# Minibinder changes against a SnoaL-like domain-containing protein

Target, a SnoaL-like domain-containing protein: MTAGAGDAAPATGPGGAQAVDKALRARSAREVFDDHLRLAAEHRFAEDLSRNVSPSCVVLERRGVFRGHAGVGELARLLEEELPGARYAYTNRLVEGRVAFLEWTAQVEGVRVRDGADSFLIEQGWIVAQTIHYTLERVDGGADRPAGP

Starting binder: MKSKDEMFEVLERLFFKILSKFEKKPDFSKKEFKKRIEIMKAFVELLYQKGVFSDEVYKKYKKELDKALNQ

A model of the two together, with the target as the first chain:
Amino acid sequence: MTAGAGDAAPATGPGGAQAVDKALRARSAREVFDDHLRLAAEHRFAEDLSRNVSPSCVVLERRGVFRGHAGVGELARLLEEELPGARYAYTNRLVEGRVAFLEWTAQVEGVRVRDGADSFLIEQGWIVAQTIHYTLERVDGGADRPAGP
Amino acid sequence: MKSKDEMFEVLERLFFKILSKFEKKPDFSKKEFKKRIEIMKAFVELLYQKGVFSDEVYKKYKKELDKALNQ
């Protein structure tokens, strides 16, 4: 119990950090999904990993399987290499029970994605599995030389 | 129980929505379509291992995805 009142001690030190983590793990699948999408769009990947991604997460996509925070981080780097500085649009979002579904698009100079689709399994306040499907399309006509004006 | 069955029906609609989106992409090669179906099969297997699907539901989804793979 707290040193005096029941709510004072949990706000300090390790007790406060454990209370925050407990609250995170109690979130619904929808709460986790929405927080993940917000943080991903804001490029706050370290915070997203700690708050929303299970250390045992498995992501399946065309290159194979990416595991844990190290694997998810590598996949994020690969996606950034393919779509550097892309502005993402989330065109459809669904959540049913422990499963979520996302449709998205992305575009940068010379490359776009029009068919992004992800599925998620979310348990006990973490994303524990994800699939990612997308096709990179080269955008002709907009691929002028990157030289100045 | 009853909510599990309703969740299955909704998940089936979500999976058919995913499949429908891929089938409407005329620029997809047979290899790319097959690869996406294989990823979906792996995900369905994972959902089964995690208790999202009953045996009956899992077998139904797997059969539908195998059918799509062999077209």

All structures and effects on binding described here were computed, not measured.

1. Methionine in place of the binder's Phe28 made no appreciable difference to predicted binding, so the starting design remained the current lead. This loop phenylalanine had only grazed the target's Asp115 and Thr135, and methionine found no lasting partner. The binder's Arg36 also lost contact with the target's Tyr134, apparently at little cost.

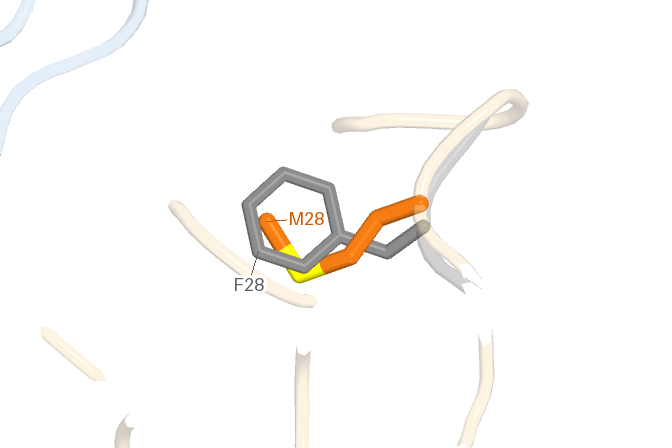
Methionine (new side chain, orange) in place of Phe28 (old side chain, gray), with no target residue, otherwise drawn in blue, close enough to appear. Throughout, dashed lines are the polar contacts of just the one model drawn; some don't hold up in repeat predictions, and the text doesn't count them.

2. Tryptophan in place of the binder's Val52 was strongly disfavored by the calculation. The loop valine had lightly touched the target's Arg98 and Leu121, whereas the mutant could not be placed reliably on the target. The large indole ring may have needed more room than this site offered.

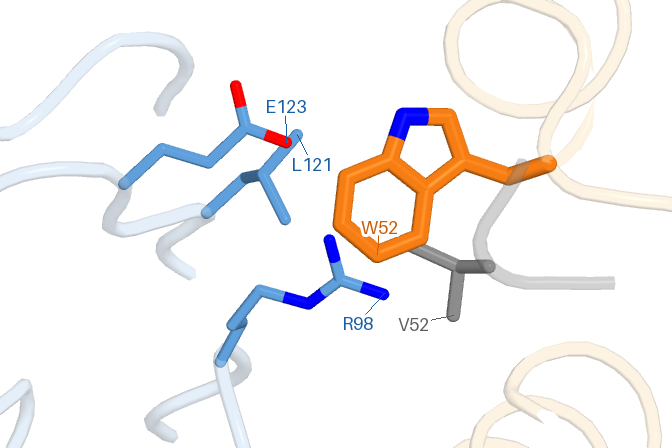
Tryptophan in place of Val52, with the target's Arg98, Leu121 and Glu123.

3. With tyrosine in place of Lys50, in the binder's second helix, binding was predicted to weaken. Tyrosine kept the backbone hydrogen bond to the target's Arg98 and the contact with Leu121, but could only rest against Glu123, where lysine had formed a salt bridge. Losing that charge pair was a plausible cause.

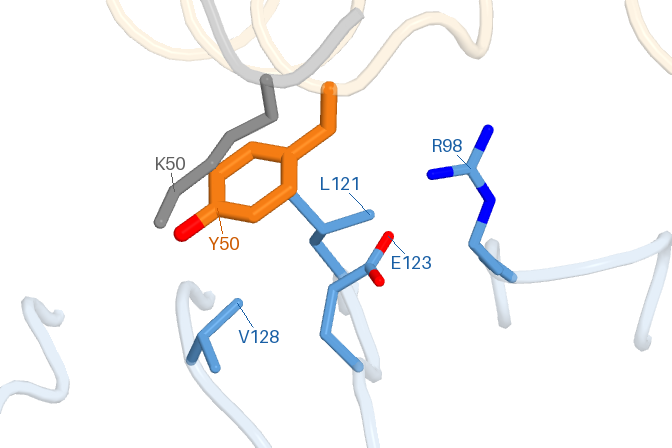
Tyrosine in place of Lys50, with the target's Arg98, Leu121, Glu123 and Val128.

4. Valine in place of Ile18, in the binder's first helix, was predicted to strengthen binding, and this mutant became the current lead. Isoleucine had rested on the target's Phe101, while valine lay against Glu103 on the same strand. A branched side chain shorter by one carbon may have let the helix sit more comfortably on the sheet.

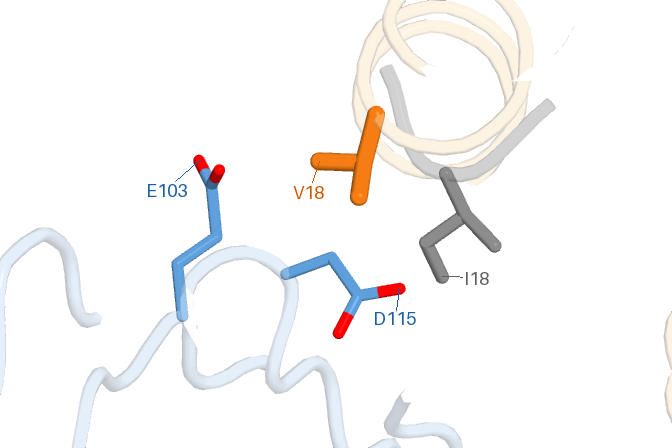
Valine in place of Ile18, with the target's Glu103 and Asp115.

5. The calculation disfavored arginine in place of Glu32, in the binder's second helix. Glutamate had brushed the target's Arg62, whereas arginine brushed Thr135 and the binder shifted position. The binder's Met7 gained contact with the target's Val99, but its Arg36 lost a hydrogen bond to the backbone of the target's Tyr134. Reversing the charge near Arg62 may have unsettled this region.

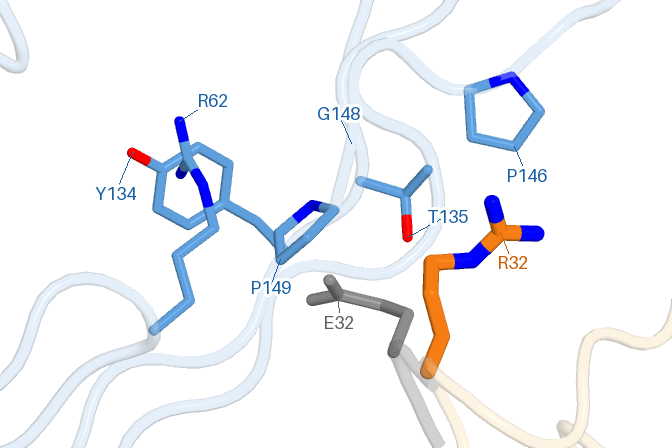
Arginine in place of Glu32, with nearby target residues including Arg62, Tyr134 and Thr135.

6. Tyrosine in place of the binder's Phe28 weakened predicted binding. The loop's faint contact with the target's Thr135 disappeared, and the added hydroxyl found no regular partner on the target. Methionine had lost the same contact without penalty, so the contacts did not explain this result.

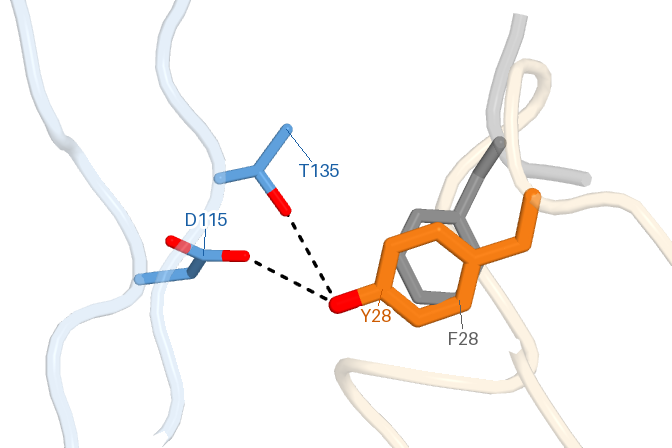
Tyrosine in place of Phe28, with the target's Asp115 and Thr135.

7. Serine in place of Phe43, in the binder's second helix, was predicted to weaken binding greatly. The ring had covered the target's Ser119, Phe120, Ala129 and Thr131, and without it the calculation found no dependable binding position. A small polar side chain probably could not replace such a broad packing surface across neighboring strands.

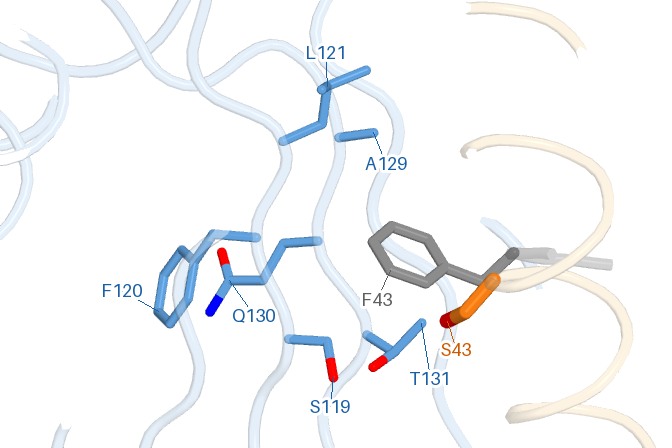
Serine in place of Phe43, laid onto the earlier design's pose, with target residues including Ser119, Phe120, Ala129 and Thr131.

8. Arginine in place of Lys4, early in the binder's first helix, was neither favored nor disfavored, and was not kept. The change preserved the positive charge, and neither side chain engaged the target consistently. A contact gained between the binder's Lys50 and the target's Glu123 brought no evident benefit.

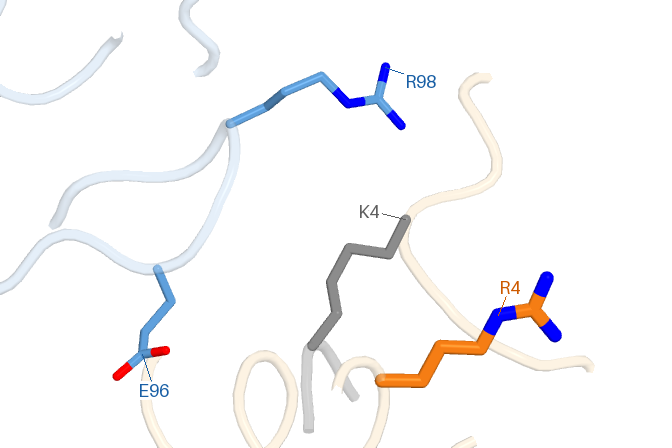
Arginine in place of Lys4, with the target's Glu96 and Arg98.

9. Glutamate in place of Met40, in the binder's second helix, was strongly favored by the calculation. This mutant, which retained Val18, became the current lead. Methionine had skimmed the target's Ser119 and His133, and glutamate skimmed these and Thr131. The binder's Met7 also gained contact with the target's Val99, and its Phe43 with the target's Gln130. A carboxylate may have suited the neighboring hydroxyl and imidazole groups better, although such light contacts did not fully account for the gain.

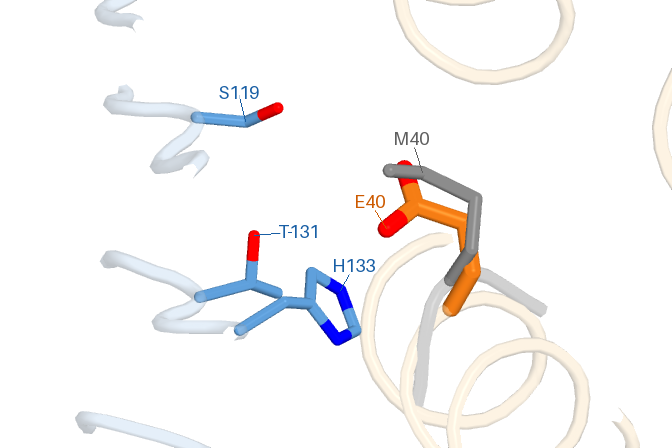
Glutamate in place of Met40, with the target's Ser119, Thr131 and His133.

10. Tryptophan in place of Arg36, in the binder's second helix, sharply weakened predicted binding. Arginine had formed a salt bridge with the target's Asp115 and a hydrogen bond to Thr135 while lying against His133. Tryptophan kept only the His133 contact, and the binder's Phe15 lost its own contact with that histidine. The site appeared to need arginine's charge and hydrogen bonding more than bulk.

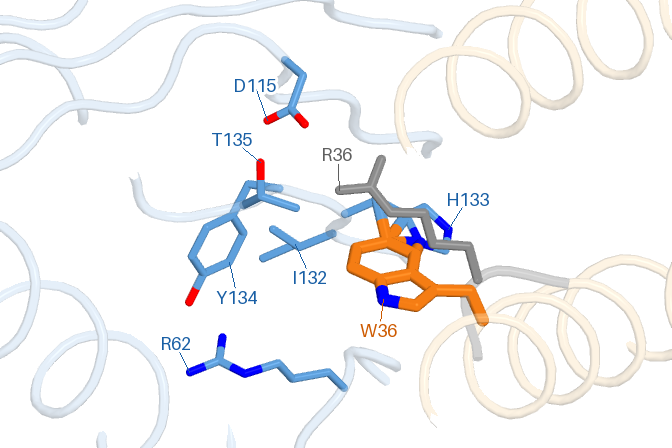
Tryptophan in place of Arg36, with target residues including Asp115, His133, Tyr134 and Thr135.

11. Arginine in place of Met7, in the binder's first helix, was disfavored by the calculation. Methionine had lain along the target's Glu96, Gly97, Arg98 and Val99, but arginine touched only Glu96. The binder's Val18 also came away from the target's Glu103 and Ala117. Gains elsewhere, including a salt bridge from the binder's Lys2 to the target's Glu96, did not compensate. A flexible, uncharged side chain seemed to fit this turn better.

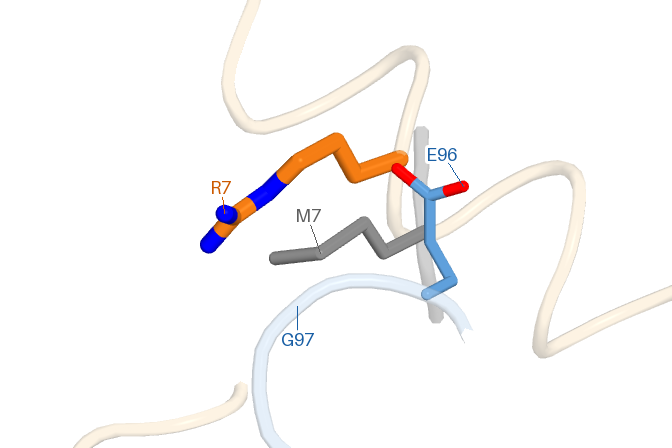
Arginine in place of Met7, with the target's Glu96 and Gly97.

12. Serine in place of the binder's Phe43, this time with Glu40 present, was strongly disfavored by the calculation. Serine touched and hydrogen-bonded to the target's Thr131, but gave up the ring's contacts with Leu60, Ser119, Ala129 and Gln130. The binder's Ile39 also lost contact with the target's Thr131. The hydrogen bond was evidently a poor trade for the packing.

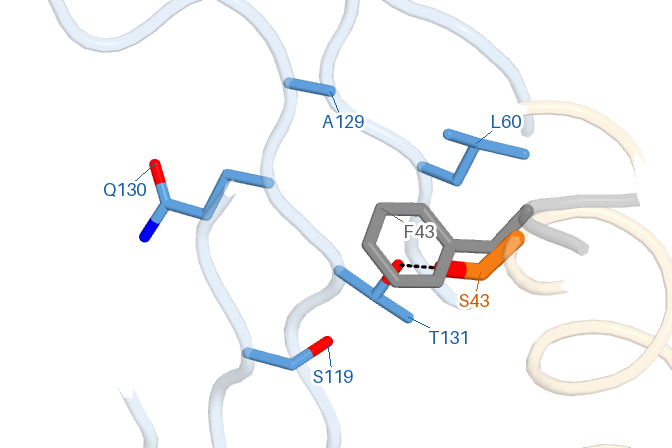
Serine in place of Phe43, with the target's Leu60, Ser119, Ala129, Gln130 and Thr131.

13. With tyrosine in place of Phe15, in the binder's first helix, predicted binding fell steeply. Phenylalanine had leaned on the target's His133, whereas tyrosine held no persistent contact. The binder's Val18 parted from the target's Phe101 and Glu103, and its Lys35 from the target's Arg62, although its Leu46 and Val52 gained contacts. The extra hydroxyl may have been hard to accommodate, disturbing how the helices sat.

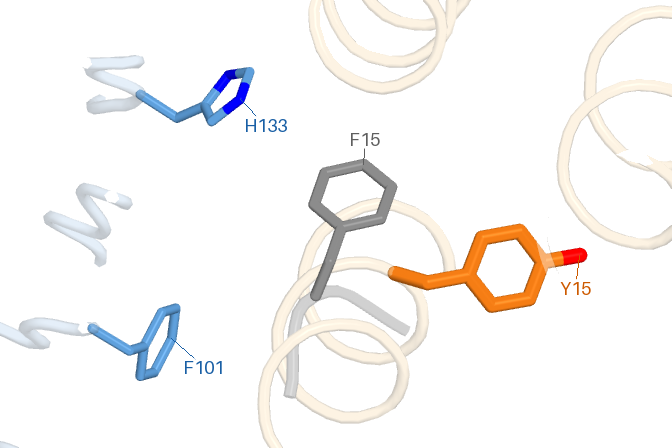
Tyrosine in place of Phe15, with the target's Phe101 and His133.

14. Alanine in place of Leu14, in the binder's first helix, was favored by the calculation and joined Val18 and Glu40 in the current lead. Like leucine, alanine touched the target's Phe101. The binder's Glu40 gained a hydrogen bond to the target's Ser119, and its Gly51 a backbone hydrogen bond to the target's Arg98. Lost were the binder's Phe15 contact with the target's His133 and its Lys25 salt bridge to the target's Glu137. The small, helix-friendly residue may have allowed a better overall fit.

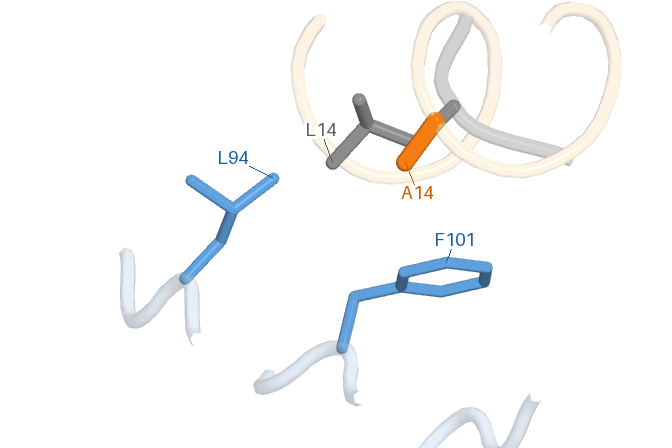
Alanine in place of Leu14, with the target's Leu94 and Phe101.

15. Leucine in place of the binder's Phe43 was predicted to weaken binding. Where the ring had reached the target's Leu60, Ser119, Phe120, Ala129, Gln130 and Thr131, leucine reached only Thr131. A new hydrogen bond from the binder's Glu40 to that threonine did not make up the difference. Together with the serine mutants, this suggested that the site needed the ring's breadth as well as its hydrophobicity.

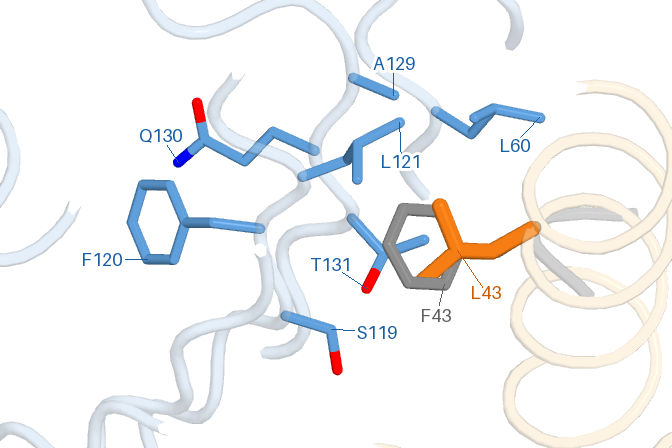
Leucine in place of Phe43, with target residues including Leu60, Ser119, Phe120, Ala129 and Thr131.

16. Lysine in place of Glu38, in the binder's second helix, left predicted binding essentially unchanged and was not carried forward. Neither residue had a stable partner on the target, which probably explained why the charge reversal was tolerated.

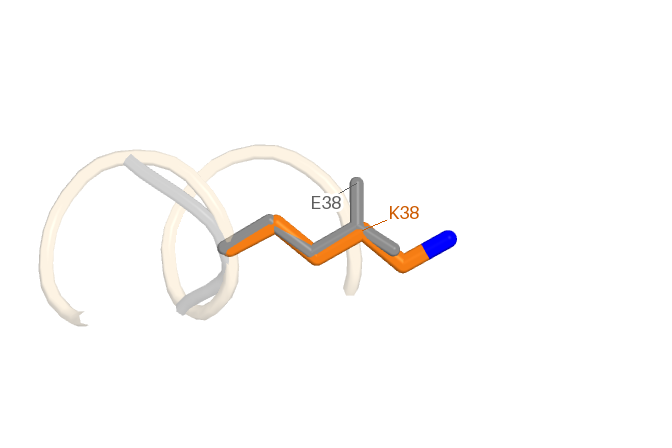
Lysine in place of Glu38, with no target residue close enough to be drawn.

17. The calculation disfavored leucine in place of Asp27, in the binder's loop between the helices. Aspartate had just reached the target's Pro146, while leucine lay against Arg114, Asp115, Thr135 and Glu137. The binder's Leu11 and Phe22 gained contacts too, but its Lys17 and Lys25 lost salt bridges to the target's Glu103 and Asp115, respectively, and its Glu40 lost the hydrogen bond to the target's Ser119. Nonpolar contact with a largely charged patch apparently did not repay these losses.

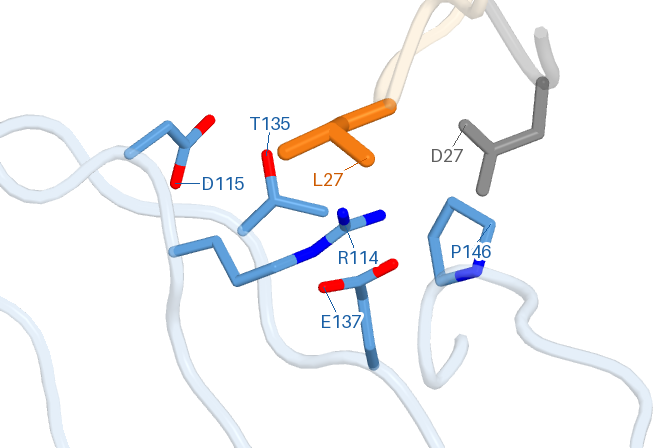
Leucine in place of Asp27, with the target's Arg114, Asp115, Thr135, Glu137 and Pro146.

The best design overall was mutant 14, with alanine in place of Leu14, valine in place of Ile18 and glutamate in place of Met40. It was strongly favored over the starting binder, and its interface was predicted with confidence.

Final binder: MKSKDEMFEVLERAFFKVLSKFEKKPDFSKKEFKKRIEIEKAFVELLYQKGVFSDEVYKKYKKELDKALNQ

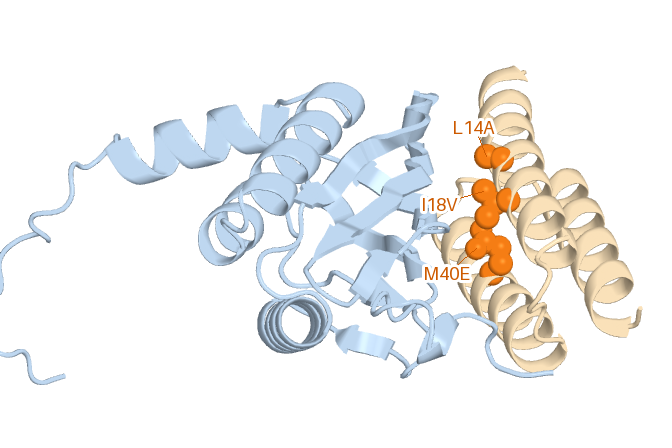
The final complex, with the target in pale blue, the binder in pale orange and the changed side chains as orange spheres.

On the binder's second helix, the predictions favored a broad aromatic ring at position 43, spanning the target's strands around Leu60, Ser119 and Thr131, with the binder's Ile39 packed alongside. They favored arginine at 36, paired with the target's Asp115 and hydrogen-bonded to Thr135 and the Tyr134 backbone. Glutamate at 40 gave the largest predicted gain and ended up hydrogen-bonded to the target's Ser119 and His133.

On the first helix, the predictions favored compact nonpolar residues at 14 and 18 over the target's Phe101, methionine at 7 along the target's Glu96 to Val99, and phenylalanine over tyrosine at 15. The binder's Lys17, Lys21 and Lys25 supplied salt bridges to the target's acidic Glu103 and Asp115. Binder positions 4 and 38, which did not engage the target, tolerated the changes tried.

The predictions argued against shrinking the binder's Phe43, placing large aromatic residues at 36, 50 or 52, introducing arginine at 7 or 32, adding a hydroxyl to the rings at 15 or 28, and gaining nonpolar contact at 27 at the expense of salt bridges.